Researcher: The target is the bifunctional protein PyrR from Planctomycetota.

Target sequence: MKKLADAQEVGKLVSELAGKVSGRLLGNGGKASDWALVGIRNRGDKLAERLAKAIGEEKFADRVGVLDITLYRDDLSEVAAQPIVQTTEIPFSVDGKDVVLVDDVLMTGRSVRAALASLMDFGRPKRVWLAVLVDRGGRELPIRADFVGLDLSKGAVGLEDGDHVQVLLDEVDEVDAIEVREAN

Starting binder: MHIIQMIKRYAGEDEDGNKLLQVTVVVRDENGDEAEATQEVYYKQKFEIDLERDEDGKPKVTITPLN

Backbone model:
């Protein structure tokens, strides 16, 4: 196990990611009221909350949502027979909004595909954007992120093919970190 | 018997502008039988979920808003 980012560096990456998102939503006279953040469980939801705070919590006035994608995955037969119950909560209309999906790590794109399918059950956004803390690379679908904190898609020192990148967040893991874990 | 899904979806506002959510809960029992319930609640309103069986032994779910 190798650490790519400690808690201080995770905080910096979250702030930088928030700046990228904020810059886009305020650009060309944009209004924050036309935007929403929707985090993909179990860490993308915590990241979405952190992004909202960093951009200005007042600007999102109850437009931070949470998606559980368990029933939308295309590999459901490989999931435990009794998945842990998780709540999807979208306490606002997505119709006509710019919605930023937030996830911790982008690798194959399959979780994002599931999130898109789930989100469309709630309405018709004007546009959906993707923000991820880490882009690991390893795409299996033609999906890319619009906002990336740490881009590892072209490789990194100490990151081998087959290694897993894991984001740890204090709200879930009691520590902020980005780690590399060997396969197996 | 356990809950396998919970969705809280925006359902508009009342005449005073208070947000309403539609809560849907799906349950599954040991036999694979499923049941579902839907209930409107106010945003951040507490509610109870009761998991029972009906007269035929099939799962039944009830959602009760709390004050």
């Amino acid at each position: 196990m190798k650490k790519l980012a400690d808690a201080q560096e995770v905080g910096k990456l979250v702030s930088e990611l928030a700046g990228k998102v904020s810059g886009r939503l305020l650009g060309n006279g944009g209004k924050a009221s036309d935007w929403a953040l929707v985090g993909i469980r179990n860490r993308g939801d915590k990241l979405a909350e952190r992004l909202a705070k960093a951009i200005g919590e007042e600007k999102f006035a109850d437009r931070v949502g949470v998606l559980d994608i368990t029933l939308y995955r295309d590999d459901l037969s490989e999931v435990a027979a009794q998945p842990i119950v998780q709540t999807t909560e979208i306490p606002f209309s997505v119709d006509g909004k710019d919605v930023v999906l937030v996830d911790d790590v982008l690798m194959t794109g399959r979780s994002v595909r599931a999130a898109l399918a789930s989100l469309m059950d709630f309405g018709r956004p004007k546009r959906v954007w993707l923000a991820v803390l880490v882009d690991r690379g390893g795409r299996e679908l033609p999906i890319r992120a619009d906002f990336v904190g740490l881009d590892l898609s072209k490789g990194a020192v100490g990151l081998e093919d087959g290694d897993h990148v894991q984001v740890l967040l204090d709200e879930v893991d009691e520590v902020d970190a980005i780690e590399v874990r060997e396969a197996n | 018997m356990h809950i396998i899904q919970m969705i809280k979806r925006y359902a508009g506002e009342d005449e005073d502008g208070n947000k309403l959510l539609q809560v849907t809960v799906v349950v599954r029992d040991e036999n694979g039988d499923e049941a579902e319930a839907t209930q409107e609640v106010y945003y951040k309103q507490k509610f109870e979920i009761d998991l029972e069986r009906d007269e035929d032994g099939k799962p039944k779910v009830t959602i009760t808003p709390l004050n």

Modeller: Every structure, gain, loss and tie here is computed rather than measured.

Researcher: Binder Lys44 sits in a loop without lasting target contact. Which way does binding move with Lys44 to Gly?

Modeller: Downward, in the prediction. Gly44 makes no lasting contact either, but the binder sits differently, perhaps because glycine loosens the loop.

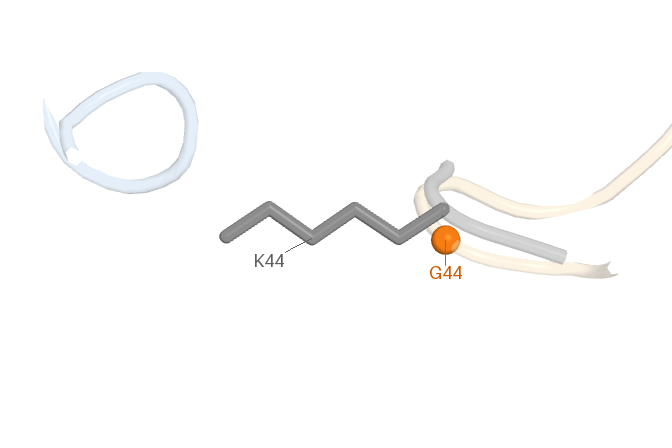
Lys44 to Gly, old side chain gray and new residue orange; target residues, otherwise blue, are too distant to appear. Dashes in these pictures mark polar contacts in a single prediction; only those that persist from model to model count as bonds in the text.

Researcher: Ile3, on the binder's first strand, rests against target Val85. Would Ile3 to Trp make a poorer binder?

Modeller: No, a better one is predicted, and it becomes the current lead. Trp3 meets target Leu76 and Ile84, while binder His2 and Ile4 gain backbone hydrogen bonds to Ile84. The larger ring may secure the strand's start.

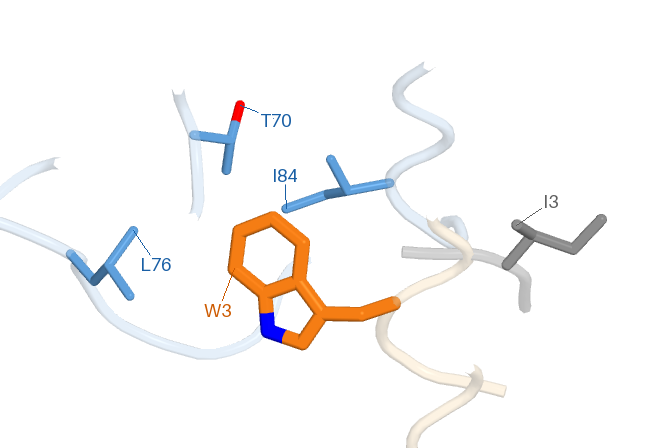
Ile3 to Trp, with target Thr70, Leu76 and Ile84.

Researcher: First-strand Met6 touches target Thr87 and pairs its backbone with Gln86 and Thr88. Does Met6 to His compromise binding?

Modeller: Yes, predicted binding suffers. His6 hydrogen-bonds to Thr87, but the Gln86 pairing and the contacts with target Ile84 disappear, possibly outweighing that gain in this setting.

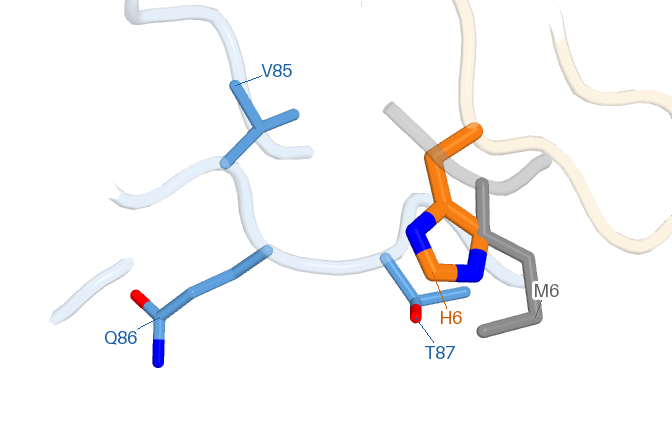
Met6 to His, with target Val85, Gln86 and Thr87.

Researcher: Binder His2 touches target Val79 and Ile84, second-strand Val26 lacks stable contact, and loop Tyr43 meets target Asp62 and Pro91. Do His2 to Lys, Val26 to His and Tyr43 to Leu improve binding?

Modeller: No, modelled binding worsens. Leu43 loses the Asp62 hydrogen bond and only grazes Pro91, which also loses its bond from binder Lys19. Removing the tyrosine may matter, though no mutation is isolated.

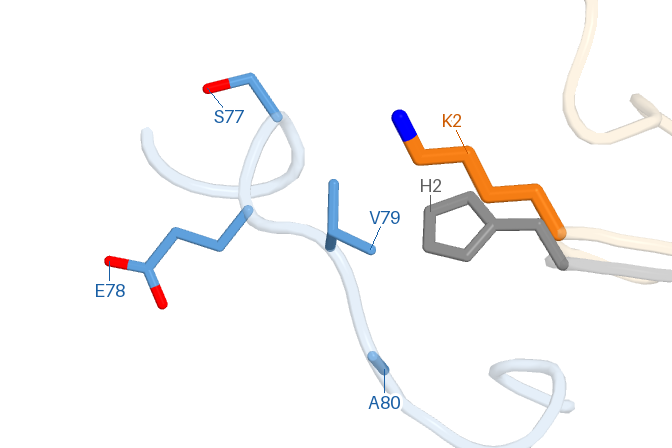
His2 to Lys, with target Ser77 through Ala80.

Researcher: Second-strand Lys19 hydrogen-bonds to target Pro91's backbone. Where does Lys19 to His take binding?

Modeller: Sharply downward, by prediction. No reliable binding arrangement emerges; histidine may lack lysine's reach.

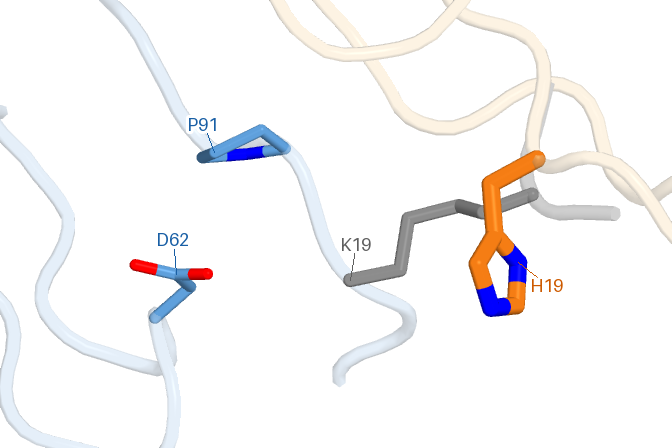
Lys19 to His, with target Asp62 and Pro91.

Researcher: Binder His2 and Met6 lean on target Val79 and Thr87, respectively. Would His2 to Ile with Met6 to Thr make a poorer binder?

Modeller: Yes, as modelled. Backbone pairing survives, but both packing contacts go, as does binder Tyr43's bond to target Asp62. These losses may add up.

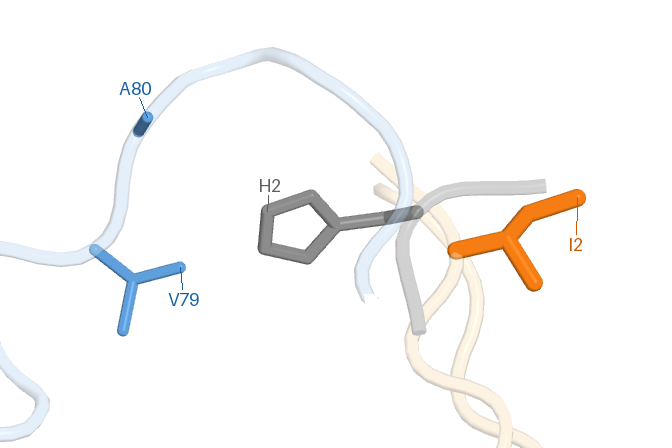
His2 to Ile, with target Val79 and Ala80.

Researcher: First-strand Arg9 bonds to target Asp121's backbone and lies against Phe122. Does Arg9 to Trp compromise binding?

Modeller: Yes, it is expected to. Trp9 still touches Phe122 and bonds to that backbone instead, while binder His2 unpairs from target Ile84. The contacts offer no clear explanation.

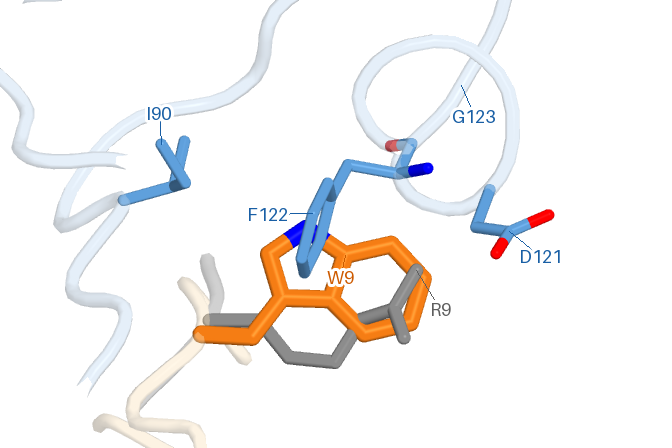
Arg9 to Trp, with target Ile90, Asp121 and Phe122.

Researcher: Binder Trp3 covers target Leu76 and Ile84. Does Trp3 to Asp improve binding?

Modeller: No, computed binding weakens. Asp3 merely brushes target Ser77 and Gln86. A small, charged group probably suits the greasy patch poorly.

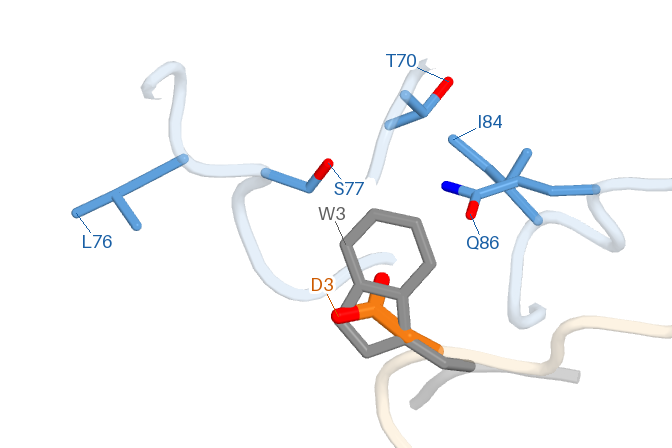
Trp3 to Asp, with target Leu76, Ser77, Ile84 and Gln86.

Researcher: Which direction does binding move with Met6 to Val, replacing the side chain against target Thr87?

Modeller: Nowhere; the prediction stays about flat, so Met6 remains. Val6 loses that contact but still pairs with target Gln86 and Thr88, suggesting methionine's packing is dispensable.

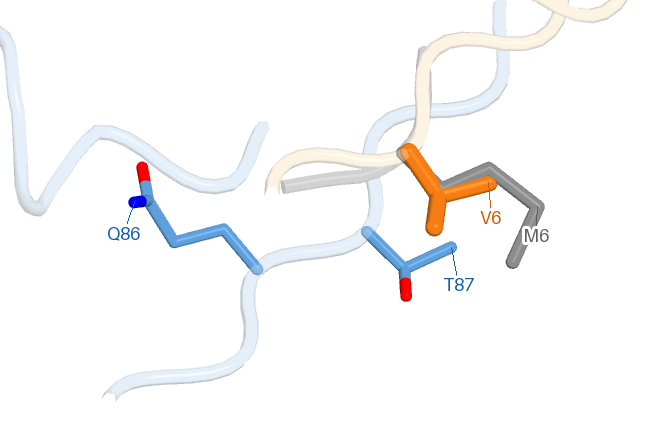
Met6 to Val, with target Gln86 and Thr87.

Researcher: Binder Ile7 touches target Thr88 and Phe122, and binder Arg9 engages Asp121 and Phe122. Would Ile7 to Val with Arg9 to Tyr make a poorer binder?

Modeller: No, a better one is predicted, and this mutant becomes the current lead. Val7 keeps its contacts. Tyr9 nestles against target Ile90 and Phe122 and hydrogen-bonds to the Val94 and Phe122 backbones. A ring with a polar tip plausibly suits that mixed surface, although Val7 may contribute.

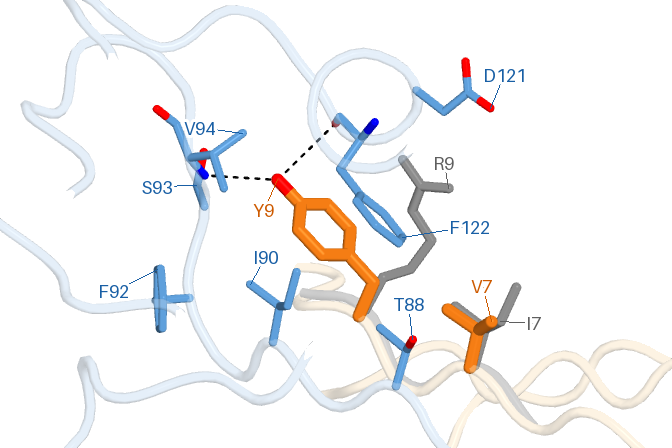
Arg9 to Tyr and Ile7 to Val, with target Thr88, Ile90, Val94 and Phe122.

Researcher: Binder Met6 still contacts target Gln86, Thr87 and Thr88. Does Met6 to His compromise this lead?

Modeller: No, predicted binding roughly matches it, and Met6 stays. His6 again gains the Thr87 hydrogen bond while pairing with target Gln86 and Ile84 is reduced. Here the trade seems even.

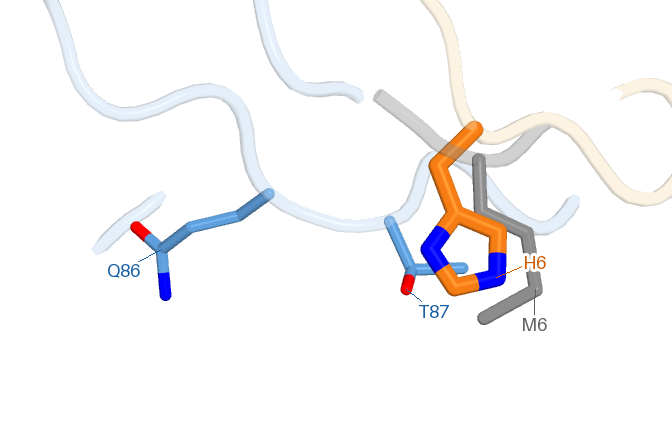
Met6 to His, with target Gln86 and Thr87.

Researcher: Binder Gln5 touches target Leu71 and Gln86, along the strand from Met6 on Thr87 and Tyr9 on Ile90 and Phe122. Do Gln5 to His, Met6 to Ile and Tyr9 to Arg improve binding?

Modeller: No, it is predicted to worsen. His5 exchanges Leu71 for a bond to target Thr88, Ile6 leaves Thr87, and Arg9 misses target Ile90 and Val94. Losing tyrosine is one plausible cause.

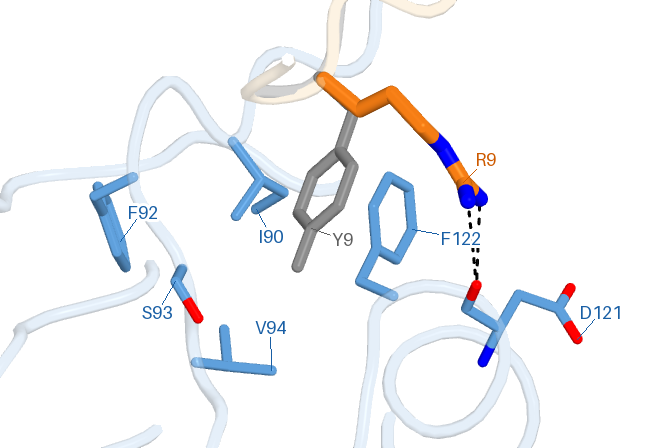
Tyr9 to Arg, with target Ile90, Val94, Asp121 and Phe122.

Researcher: Binder Lys8 pairs with target Thr88 and Ile90 and forms a salt bridge with Glu89. Where does binding go with Lys8 to Glu plus Gln5 to Ala, beside target Leu71 and Gln86?

Modeller: Far downward in the prediction, and the binder shifts. Ala5 only skims target Val85. Glu8 keeps the pairing but puts negative charge beside Glu89, so repulsion probably contributes.

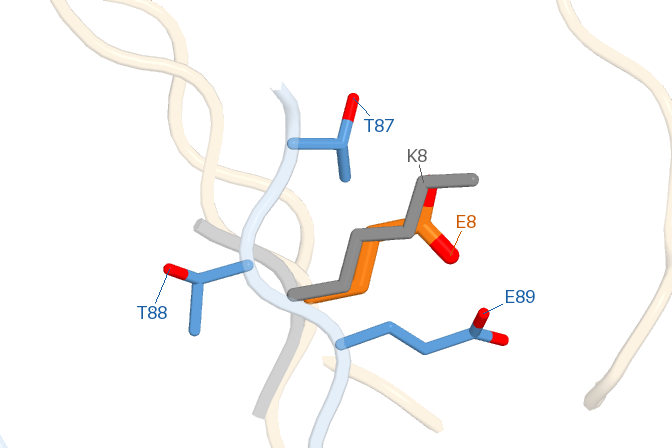
Lys8 to Glu, with target Thr87, Thr88 and Glu89.

Researcher: Leu51, on the binder's fourth strand, has no persistent target contact. Would Leu51 to Glu make a poorer binder?

Modeller: No, about as good, as modelled; Leu51 is kept. Glu51 also stays clear. Contacts with target Ile84 vanish, suggesting this lead can spare them.

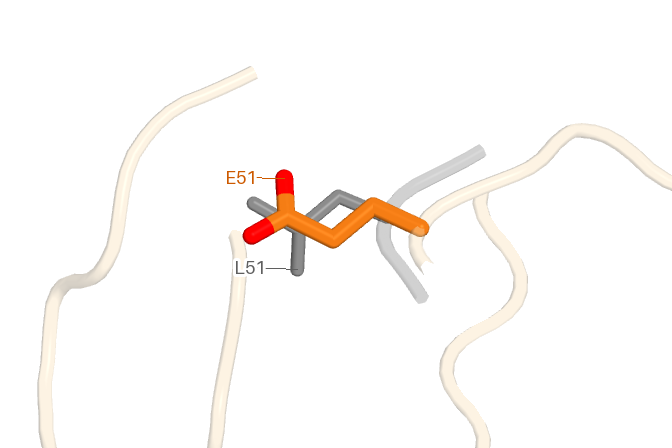
Leu51 to Glu, with no target residue near enough to draw.

Researcher: Binder Tyr9 engages target Ile90, Val94 and Phe122; neighbouring Tyr10 pairs with Ile90 and covers target Pro91, Phe92 and Ser93. Do Tyr9 to Arg and Tyr10 to Val compromise binding?

Modeller: Yes, severely, by prediction. The binder has no dependable placement, perhaps because two rings' worth of packing is removed.

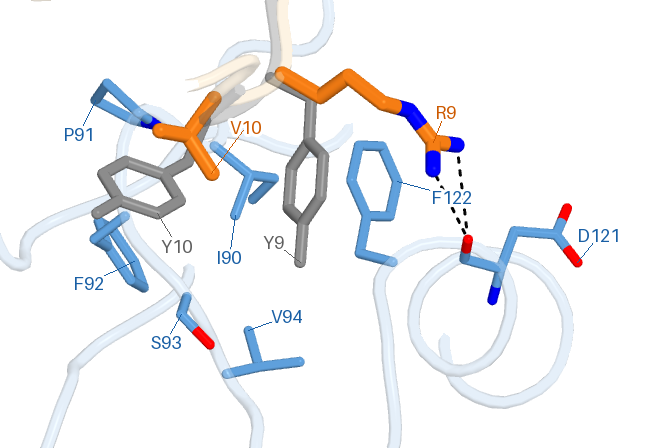
Tyr9 to Arg and Tyr10 to Val, with target Ile90 through Val94 and Phe122.

Researcher: Binder Trp3 touches target Ile84, Met6 touches target Thr87, and loop Asp56 lacks stable contact. Do Trp3 to Ile, Met6 to His and Asp56 to Asn improve binding?

Modeller: Yes, predicted binding improves, and all three enter the current lead. Ile3 grazes target Val85, His6 hydrogen-bonds to Thr87, and Asn56 stays clear. Binder His2 and Lys8 pick up target Gln82 and Thr87, while pairing with Ile84 and Gln86 goes. Since His6 repeatedly accompanies release of Ile84, tryptophan may no longer be useful, but no mutation earns sole credit.

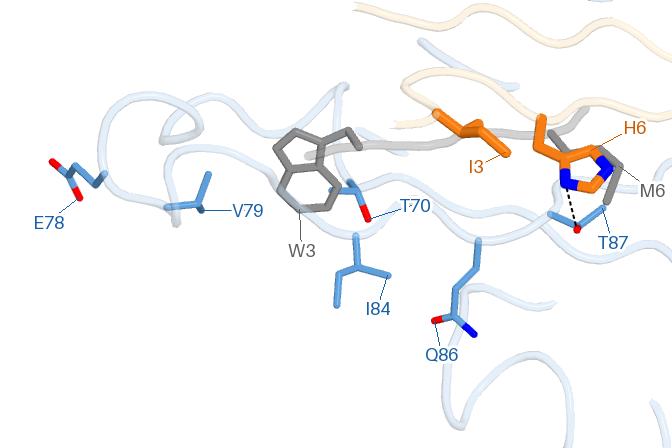
Met6 to His and Trp3 to Ile, with target Ile84, Gln86 and Thr87.

Researcher: Binder His2 now touches target Gln82, His6 bonds to target Thr87, and Tyr9 to target Val94 and Phe122. Which way does binding move with His2 to Tyr, His6 to Phe and Tyr9 to Phe?

Modeller: Steeply downward, as computed. Tyr2 meets target Pro83. Both phenylalanines keep their packing but cannot make those side-chain hydrogen bonds, a likely cost.

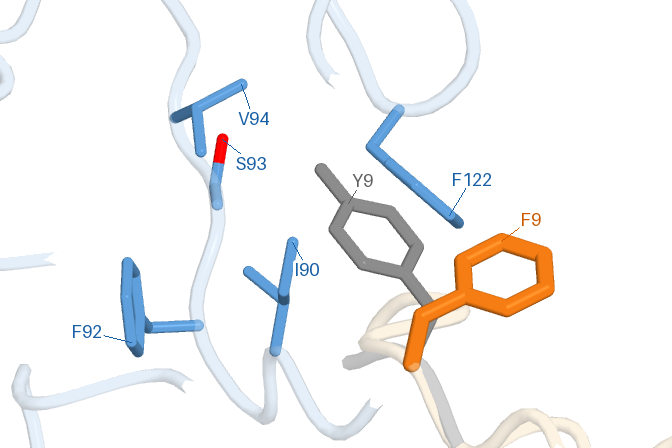
Tyr9 to Phe, with target Ile90, Val94 and Phe122.

Researcher: Binder Lys8 bridges to target Glu89, and Tyr10 covers target Pro91 through Ser93. Would Lys8 to Gln with Tyr10 to Val make a poorer binder?

Modeller: Yes, a far poorer one is predicted, without a trustworthy placement. Losing the charge, the ring or both could explain it.

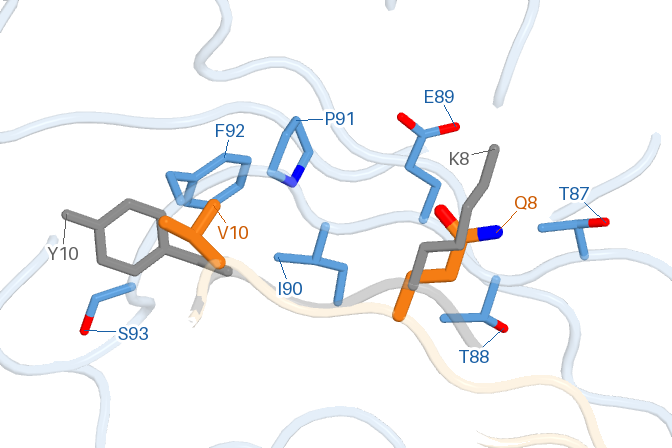
Lys8 to Gln and Tyr10 to Val, with target Thr87 through Ser93.

Researcher: Which design is best overall?

Modeller: The one carrying Met6 to His, Ile7 to Val, Arg9 to Tyr and Asp56 to Asn. Its interface is confidently modelled, and its predicted binding is far better than the start's.

Final binder: MHIIQHVKYYAGEDEDGNKLLQVTVVVRDENGDEAEATQEVYYKQKFEIDLERDENGKPKVTITPLN

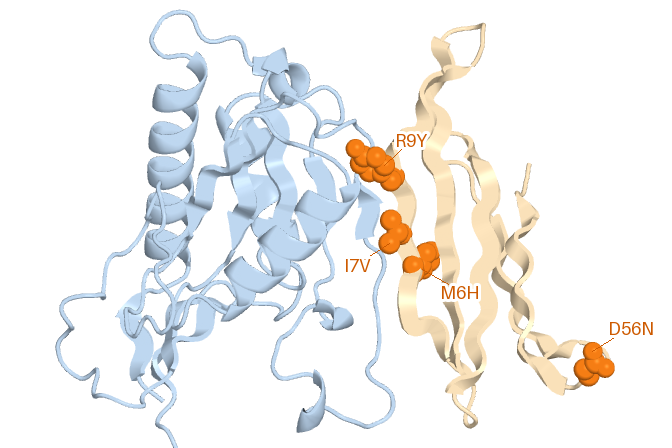
The final complex, target pale blue and binder pale orange, with changed side chains as orange spheres.

Researcher: What does this target want from a binder?

Modeller: The predictions favor a strand whose backbone pairs with target Thr88 and Ile90. Along it, they favor a hydrophobic residue at 7 against target Phe122, a positive Lys8 beside target Glu89, Tyr9 to pack and bond near target Ile90, Val94 and Phe122, and Tyr10's ring over target Pro91 through Ser93. Binder Lys19, Leu21 and Tyr43 surround that proline. His6 bonds to target Thr87, but its value, like that of Trp3, appears to depend on the surrounding sequence.

They disfavor Asp3, Trp9, His19 and Gly44 in the binder. On evidence from combined mutations only, they also disfavor negative charge at 8, removing the hydrogen-bonding groups at 6 and 9, and losing the ring at 10.